Our target was a TolC family protein from Pseudomonas, with this sequence: MRRCRMRMGTAAAEAALASYEQEGLLPLEESANAFSDYGKRQERLVSLVRQSEASRAAAQQAAIRYREGTTDFLVLLDAEREQLSAEDAQAQAEVELYRGIVAIYRSLGGGWQPSA

We started from this 73-residue minibinder: MSKKKKKRNRRLVRIVEITNDAFFEIVDNFIRYLEEERKKNGGKYDKEYKKYIKILRQILKEQKKFVEEIKKL

Here is the predicted structure of the unmutated complex.
């Protein structure tokens, strides 16, 4: 539980104190949460990619066995449905990872850019 | 030997590389912004700015390690 909350401990507290008088230009609590949530989304994507790859392999085996006559159509159909479900979950996790990038950008104040 | 490898992780690697490029761009740009702000403050809060920048660089380092580990899978 505590690891999911990747707080930047001492640095977050010190930066908040430093920017307190300057209108909180360093929104460290929100940025720490955004980085932590991004890490969780990365872990979830890795898990779902593994699940999708396993489902694809199972569907490939089911297709081979169906063509060899050693399994029936319903077994193949079930494997293919599971593959599509896993691929859909992976696609959703990919979108959530991109949204996590946007959340990090916004947590850092958004709209800032280095200028020459 | 299928060192190329079953391709079982190719989609993961591609997605992680794309998002990592965006992650680095955002965080690197913010670090540069903080360095400019530190200089404009004439040294006020210099220690705090440097410490925050150090943490952000550590985050980039850890993210880079994560991406490299995924590529080796």
């Amino acid at each position: 539980m505590r690891r999911c909350r990747m707080r930047m401990g001492t640095a977050a507290a010190e930066a908040a104190l430093a920017s307190y008088e300057q209108e909180g230009l360093l929104p460290l609590e929100e940025s720490a949460n955004a980085f932590s949530d991004y890490g969780k989304r990365q872990e979830r994507l890795v898990s779902l990619v593994r699940q999708s790859e396993a489902s694809r392999a199972a569907a490939q085996q089911a297709a081979i066995r169906y063509r060899e006559g050693t399994t029936d159509f319903l077994v193949l159909l079930d494997a293919e449905r599971e593959q599509l479900s896993a691929e859909d979950a992976q696609a959703q996790a990919e979108v959530e990872l991109y949204r996590g990038i946007v959340a990090i950008y916004r947590s850092l104040g958004g709209g800032w850019q280095p200028s020459a | 030997m299928s060192k190329k490898k079953k391709k079982r992780n190719r989609r993961l690697v591609r997605i992680v590389e794309i998002t990592n490029d965006a992650f680095f761009e955002i965080v690197d740009n913010f670090i540069r912004y903080l360095e400019e702000e530190r200089k404009k403050n004439g040294g006020k809060y210099d220690k705090e700015y440097k410490k925050y920048i150090k943490i952000l660089r550590q985050i980039l380092k850890e993210q880079k390690k994560f991406v490299e580990e995924i590529k080796k899978l």

Every structure here, and every verdict on whether binding rose, fell or held steady, was computed rather than measured.

The first mutant carried Y52L, in the binder's second helix, where the tyrosine rested against the target's L28. Note that this replacement left predicted affinity about where it was. The leucine lay against the target's Y20 instead, so one hydrophobic contact may simply have stood in for another. The starting design remained the reference, meaning the best design so far and the one we built on.

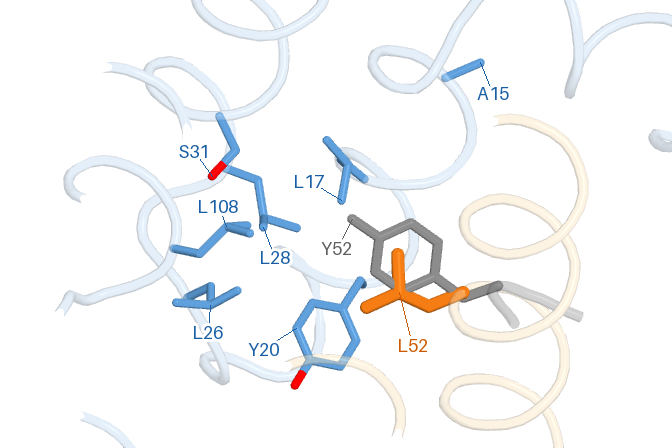
Y52L near the target's Y20, L28 and S31, with the old side chain in gray, the new one in orange and target residues in blue. Throughout, dashed lines are the polar contacts of just the one model drawn; only those that persist from model to model count as bonds in the text.

Further along that helix, Q63N shortened a glutamine that hydrogen-bonded to the target's Q42. So here was the deal with this mutant: it was predicted to bind better, and it became the reference. The asparagine kept the hydrogen bond while the binder shifted, bringing its E69 against the target's V46 and into a salt bridge with R50. Plausibly, making the same bond with a shorter side chain let the helix settle more favorably.

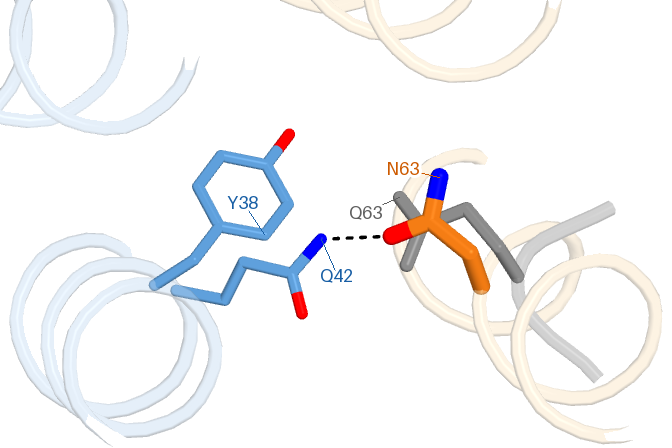
Q63N beside the target's Y38 and Q42.

Then came E25A, I55F and I59Q together. E25, in the first helix, had no lasting partner; in the second helix, I55 touched the target's A13, and I59 touched both A13 and F35. Grafting these onto the reference improved its modelled grip, and all three were carried forward. The new F55 lay against the target's A32 and F35, the binder's Q59 stayed on F35, and its A25 remained out of contact. Extra aromatic packing is an attractive explanation, but no mutant separated the three contributions.

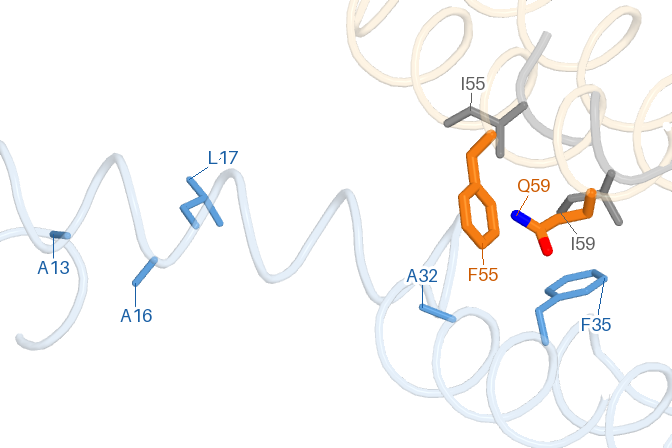
I55F and I59Q with the target's A13, A32 and F35.

Back at binder position 63, N63S replaced the asparagine that bonded to the target's Q42. This mutant was expected to be about as able to bind as the reference, which kept its asparagine. Serine made the hydrogen bond too. All three residues tried here reached Q42, so the edge over glutamine may have come from being short as well as polar.

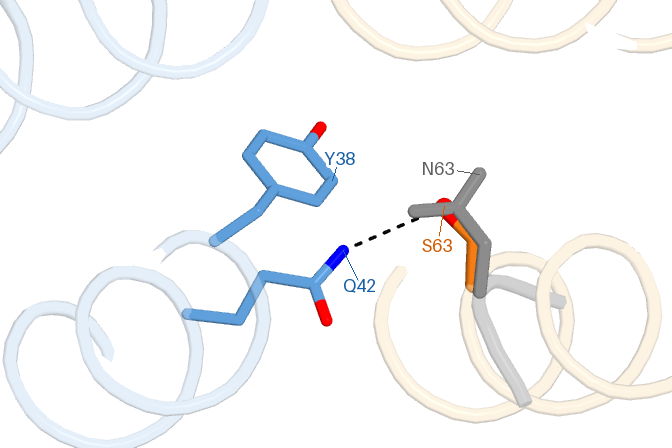
N63S next to the target's Y38 and Q42.

Over in the first helix, R8Q replaced an arginine that formed a salt bridge with the target's E53 but also leaned on the like-charged R56. It was likely a wash, by the prediction, and was not kept. The glutamine hydrogen-bonded to R56, and as the binder moved, its K5 took over the bridge to E53. One workable set of polar contacts seems to have been traded for another.

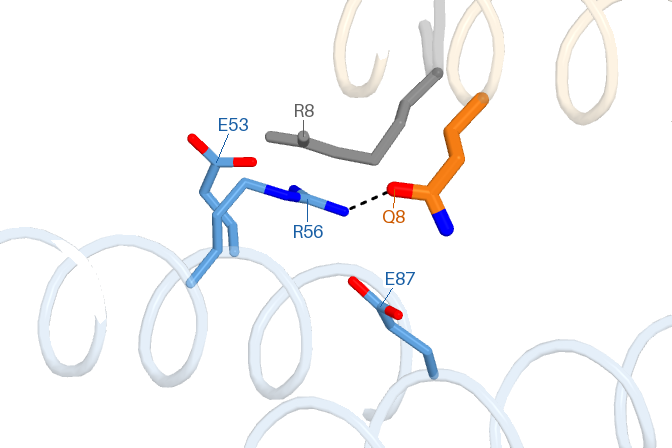
R8Q with the target's E53, R56 and E87.

The next mutant introduced three tyrosines: F30Y, E48Y and F66Y. F30, in the first helix, touched the target's L108; in the second, E48 had no regular partner, while F66 sat against the target's Q42, V46 and L97. Computed affinity, we should note, stayed much the same, and the reference stood. Y30 added the target's W112, Y48 only grazed its E21, and Y66 lost its L97. Small gains and losses may have cancelled, with rings preserved at both 30 and 66.

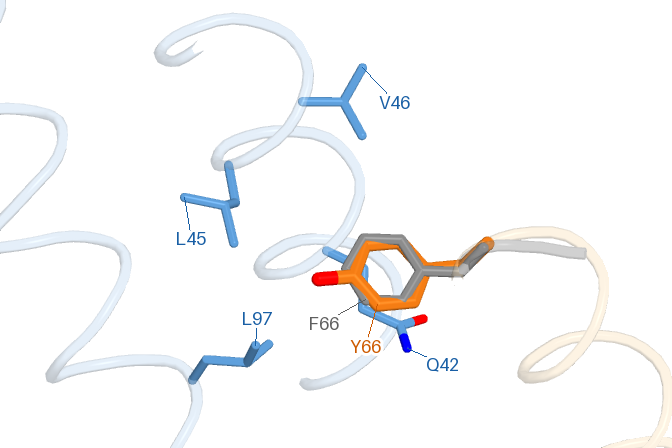
F66Y among the target's Q42, L45, V46 and L97.

Now consider I26K, at a first-helix isoleucine that lay against the target's Y105. Here was the story: this mutant was predicted to bind far worse, and it was dropped. The lysine hardly reached Y105, the binder slid to a different position, and the salt bridge from its R11 to the target's E94 disappeared. New hydrogen bonds from the binder's N20 evidently did not compensate. The likely lesson is that a charged group, which is costly to remove from water, made a poor substitute for branched hydrocarbon against this ring.

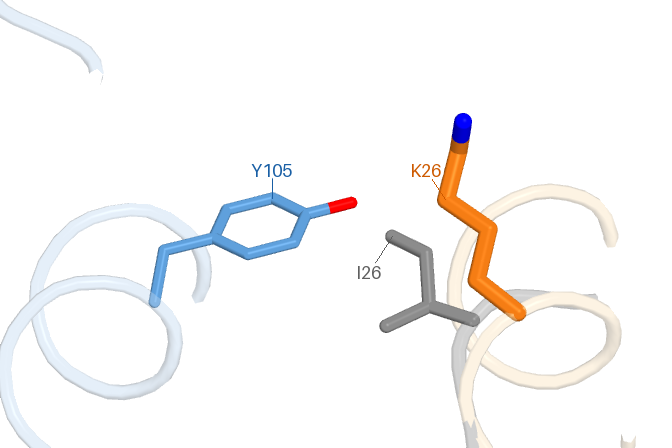
I26K and the target's Y105, with the old binder laid onto the new pose.

What about that salt bridge on its own? R11A removed the first-helix arginine that paired with the target's E94. Putting it into the reference left the predicted grip essentially unchanged, and the arginine stayed. Alanine made no lasting contact, so the bridge was probably worth little, as is often true when water competes for both charges.

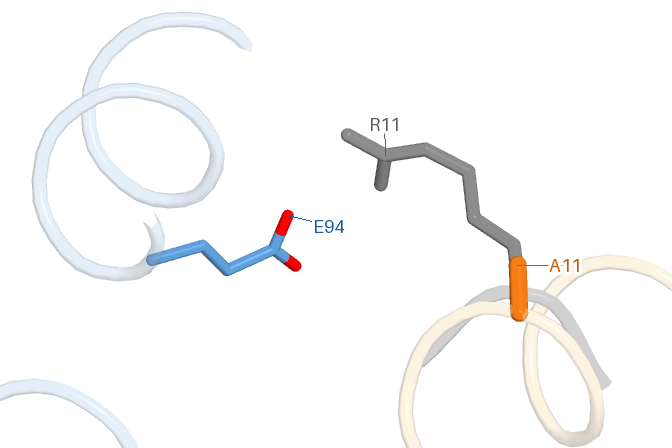
R11A opposite the target's E94.

Y49N, Y52F and F66N all fell in the second helix. In the reference, Y49 just brushed the target's L25; Y52 lay on its L26 and L28 and hydrogen-bonded to S31; and F66 covered its Q42, V46 and L97. The combination was predicted to leave the binder less able to bind, and was set aside. In the shifted complex, N49 remained marginal, F52 moved to the target's P27, A32 and F35, and N66 held only Q42, now with a hydrogen bond. Losing the hydroxyl at 52 or the hydrophobic ring at 66 could each have mattered, but we can't apportion the blame.

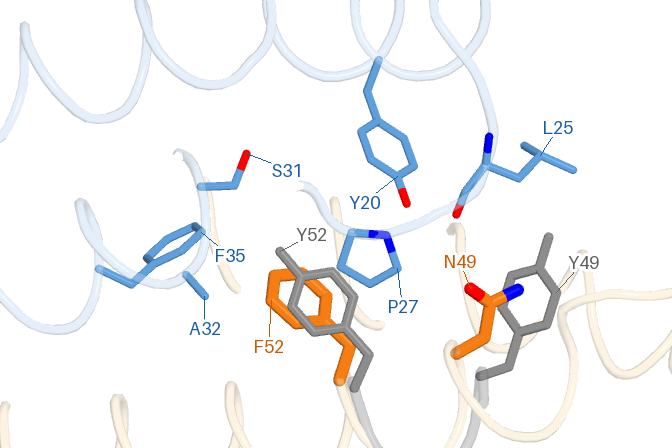
Y52F and Y49N near the target's L25, P27, S31 and F35, with the old binder laid onto the new pose.

L56Q changed a single second-helix leucine, which sat against the target's F35. The calculation marked it as a likely setback, so the leucine stayed. Glutamine still touched F35, although the binder's I15 lost the target's Y98. Keeping a contact, then, was not enough: a polar amide presumably suited that phenyl ring less well than leucine did.

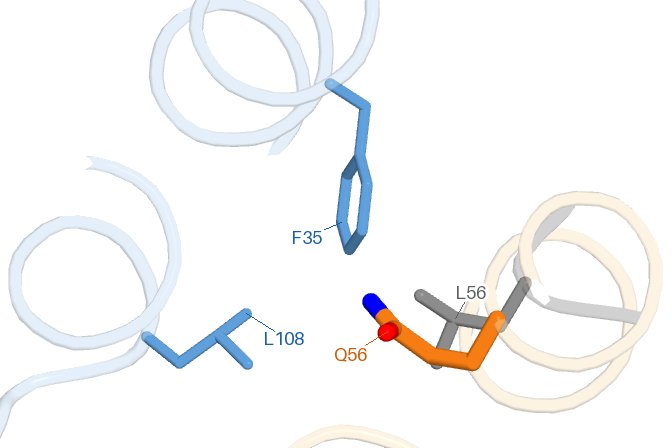
L56Q with the target's F35 and L108.

That position changed again in a mutant combining E48L, L56E and F66M, all in the second helix. E48 had no stable contact, L56 had the target's F35, and F66 had its Q42, V46 and L97. The thing to note is that predicted affinity weakened, and none of these was kept. L48 found the target's L28, E56 stayed on its F35, and M66 exchanged its L97 for E43. The binder also moved, pulling its I26 off the target's Y105. A charge beside F35 is a reasonable suspect, given L56Q, though the other replacements may have contributed.

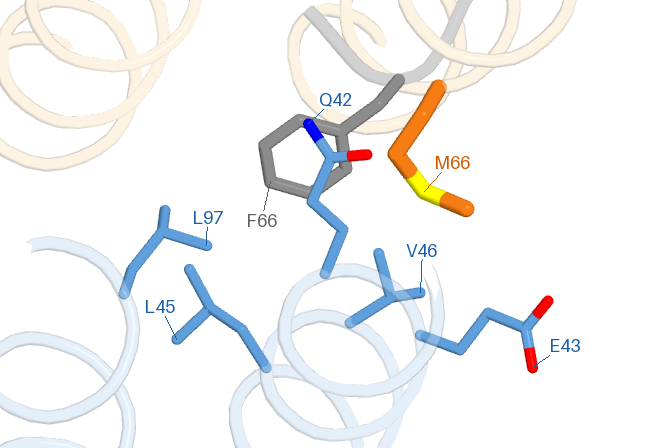
F66M among the target's Q42, E43, V46 and L97.

Next were L12R, F55P and E69D. L12, in the first helix, touched the target's V49. In the second, F55 lay on the target's A32 and F35, while E69 met its V46 and formed the salt bridge with R50. So how did this mutant do? It bound worse in the prediction and was discarded. The binder repositioned, with R12 still on V49, but P55 had no steady partner, and D69 only skimmed V46, without the bridge. Proline both removed a ring and probably strained the helix, and aspartate may have been too short; the effects were not separated.

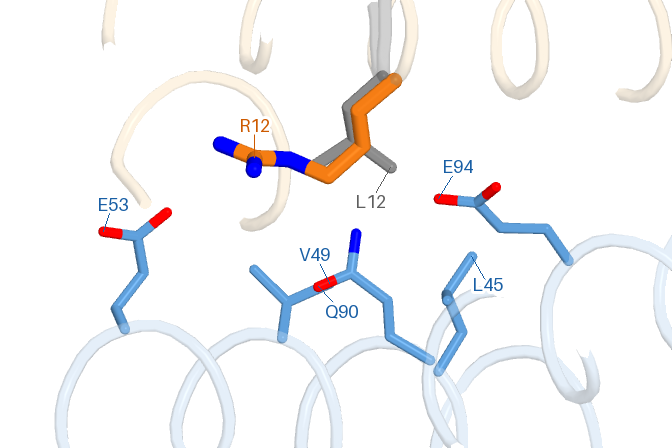
L12R near the target's L45, V49, E53 and E94.

L12G, I18V and F23R ran along the first helix. L12 touched the target's V49, I18 lightly met its Y98, and F23 nestled among its F35, Y38, I101 and I104. Grafting this set onto the reference greatly loosened the modelled grip, and it went no further. G12 made only glancing contacts, V18 made no lasting ones, and R23 kept the old neighbors except I101. The binder's N63 also lost its bond to the target's Q42. Putting a charge in that hydrophobic cluster was probably costly, though glycine may have destabilized the helix too.

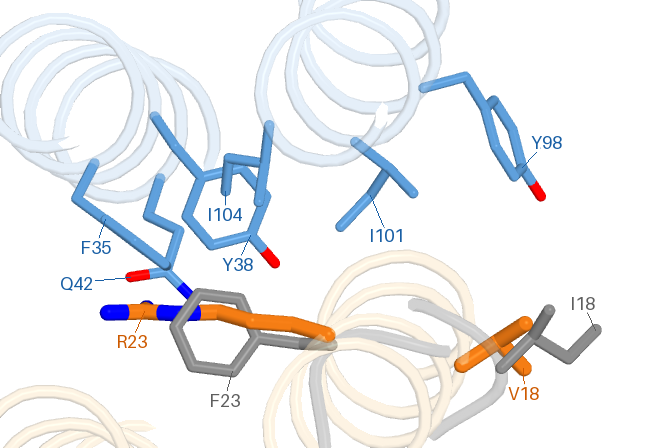
F23R and I18V with the target's F35, Y38, Y98, I101 and I104.

L34Y enlarged a first-helix leucine that had no consistent contact with the target. The mutant was predicted to be just about as capable of binding, so the reference did not change. The tyrosine did reach the target's L26 and P27, and further contacts appeared nearby. Perhaps these lay too near the rim of the interface to add much.

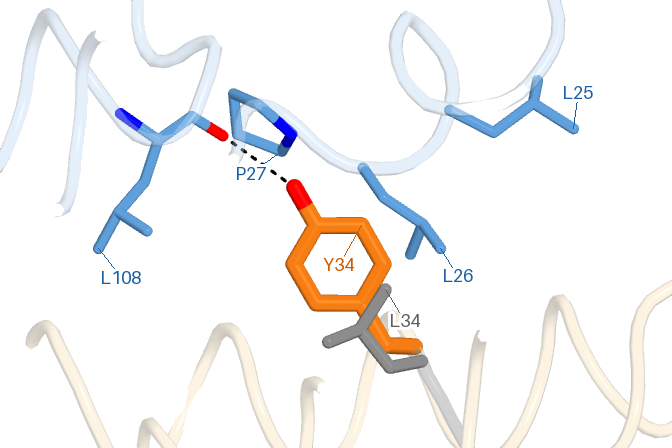
L34Y beside the target's L25, L26 and P27.

With L12V, the first-helix leucine on the target's V49 was changed alone. Computationally this looked like a draw, and the leucine was retained. Valine made only faint contact with the target's V49, Q90 and E94, which suggests that snug packing at this position was not essential.

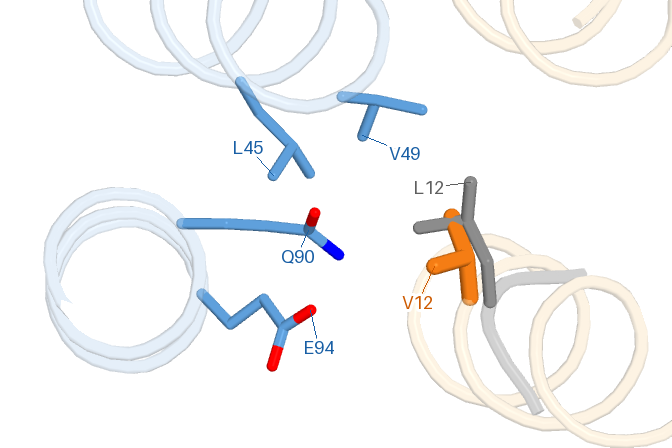
L12V with the target's L45, V49, Q90 and E94.

Another first-helix mutant combined R8Q, T19W and F23S. R8 had paired with the target's E53 and leaned on R56; T19 had rested on its L97, Y98 and I101; and F23 had occupied the cluster formed by its F35, Y38, I101 and I104. Take note of the size here: predicted affinity fell steeply, and the reference stood. In an altered pose, Q8 hydrogen-bonded to R56, W19 kept Y98 and I101, and S23 scarcely reached Y38 and I101. R8Q alone had been neutral, so suspicion falls on the other two. Both mutants lacking F23 fared very badly, which points to that ring, although tryptophan's bulk could also have hurt.

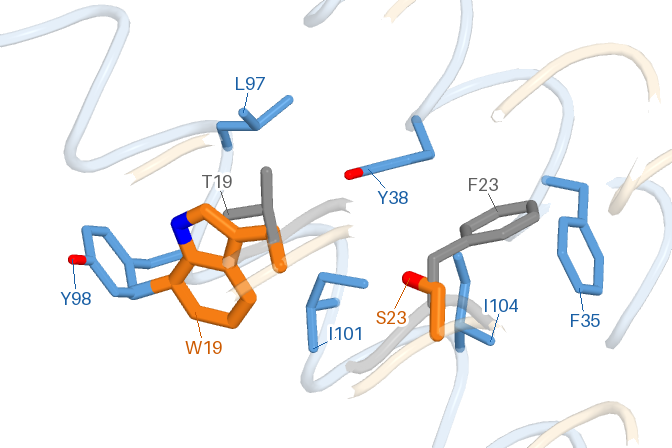
T19W and F23S among the target's F35, Y38, L97, Y98, I101 and I104.

N9R replaced an asparagine early in the first helix that had no steady partner on the target. It was likely an improvement, according to the prediction, and it became the reference. The arginine had no steady partner either, so the contacts don't explain the gain. Arginine does favor helices more than asparagine does, but that is only a possible reason.

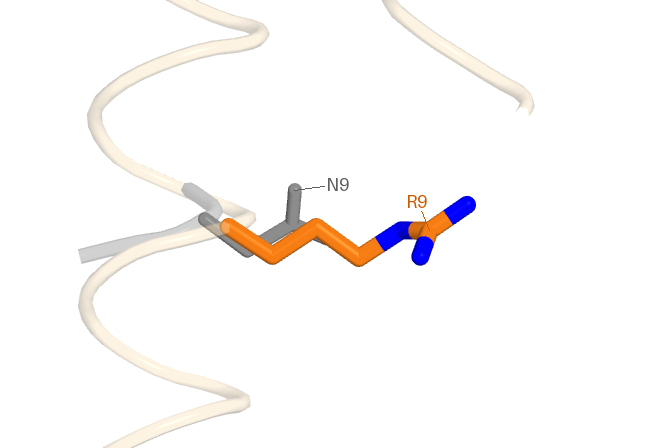
N9R, with no target residue close enough to be drawn.

That gave us the best design overall, which carried N9R, E25A, I55F, I59Q and Q63N and was predicted to bind far better than the start, with a confidently modelled interface. Here is its sequence: MSKKKKKRRRRLVRIVEITNDAFFAIVDNFIRYLEEERKKNGGKYDKEYKKYIKFLRQQLKENKKFVEEIKKL

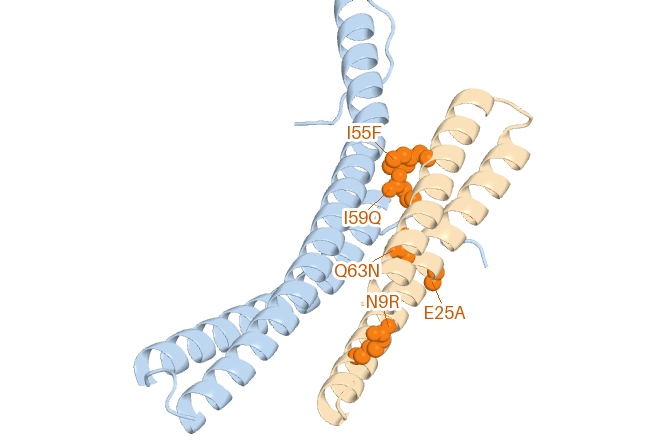
The whole final complex, with the target in pale blue, the binder in pale orange and side chains that differ from the start as orange spheres.

So what did this target want from a binder? Above all, the predictions favored hydrophobic side chains against the target's F35, Y38, I101, I104 and Y105. On the binder, that meant aliphatic residues at 26 and 56, each supported by a single replacement, and aromatic rings at 23 and probably 55, where the evidence came from combinations. Toward the target's Q42, V46 and R50, they favored a short hydrogen-bonding residue at binder position 63 and, less certainly, a ring at 66 and a glutamate long enough to reach R50 from 69.

The predictions tolerated the single replacements tried at binder positions 8, 11, 12 and 34, and preferred arginine to asparagine at 9 without a visible contact. What they argued against was putting polar or charged side chains on the hydrophobic patch, even ones that still touched it, and, more tentatively, putting proline or glycine into the helices that held those contacts in place.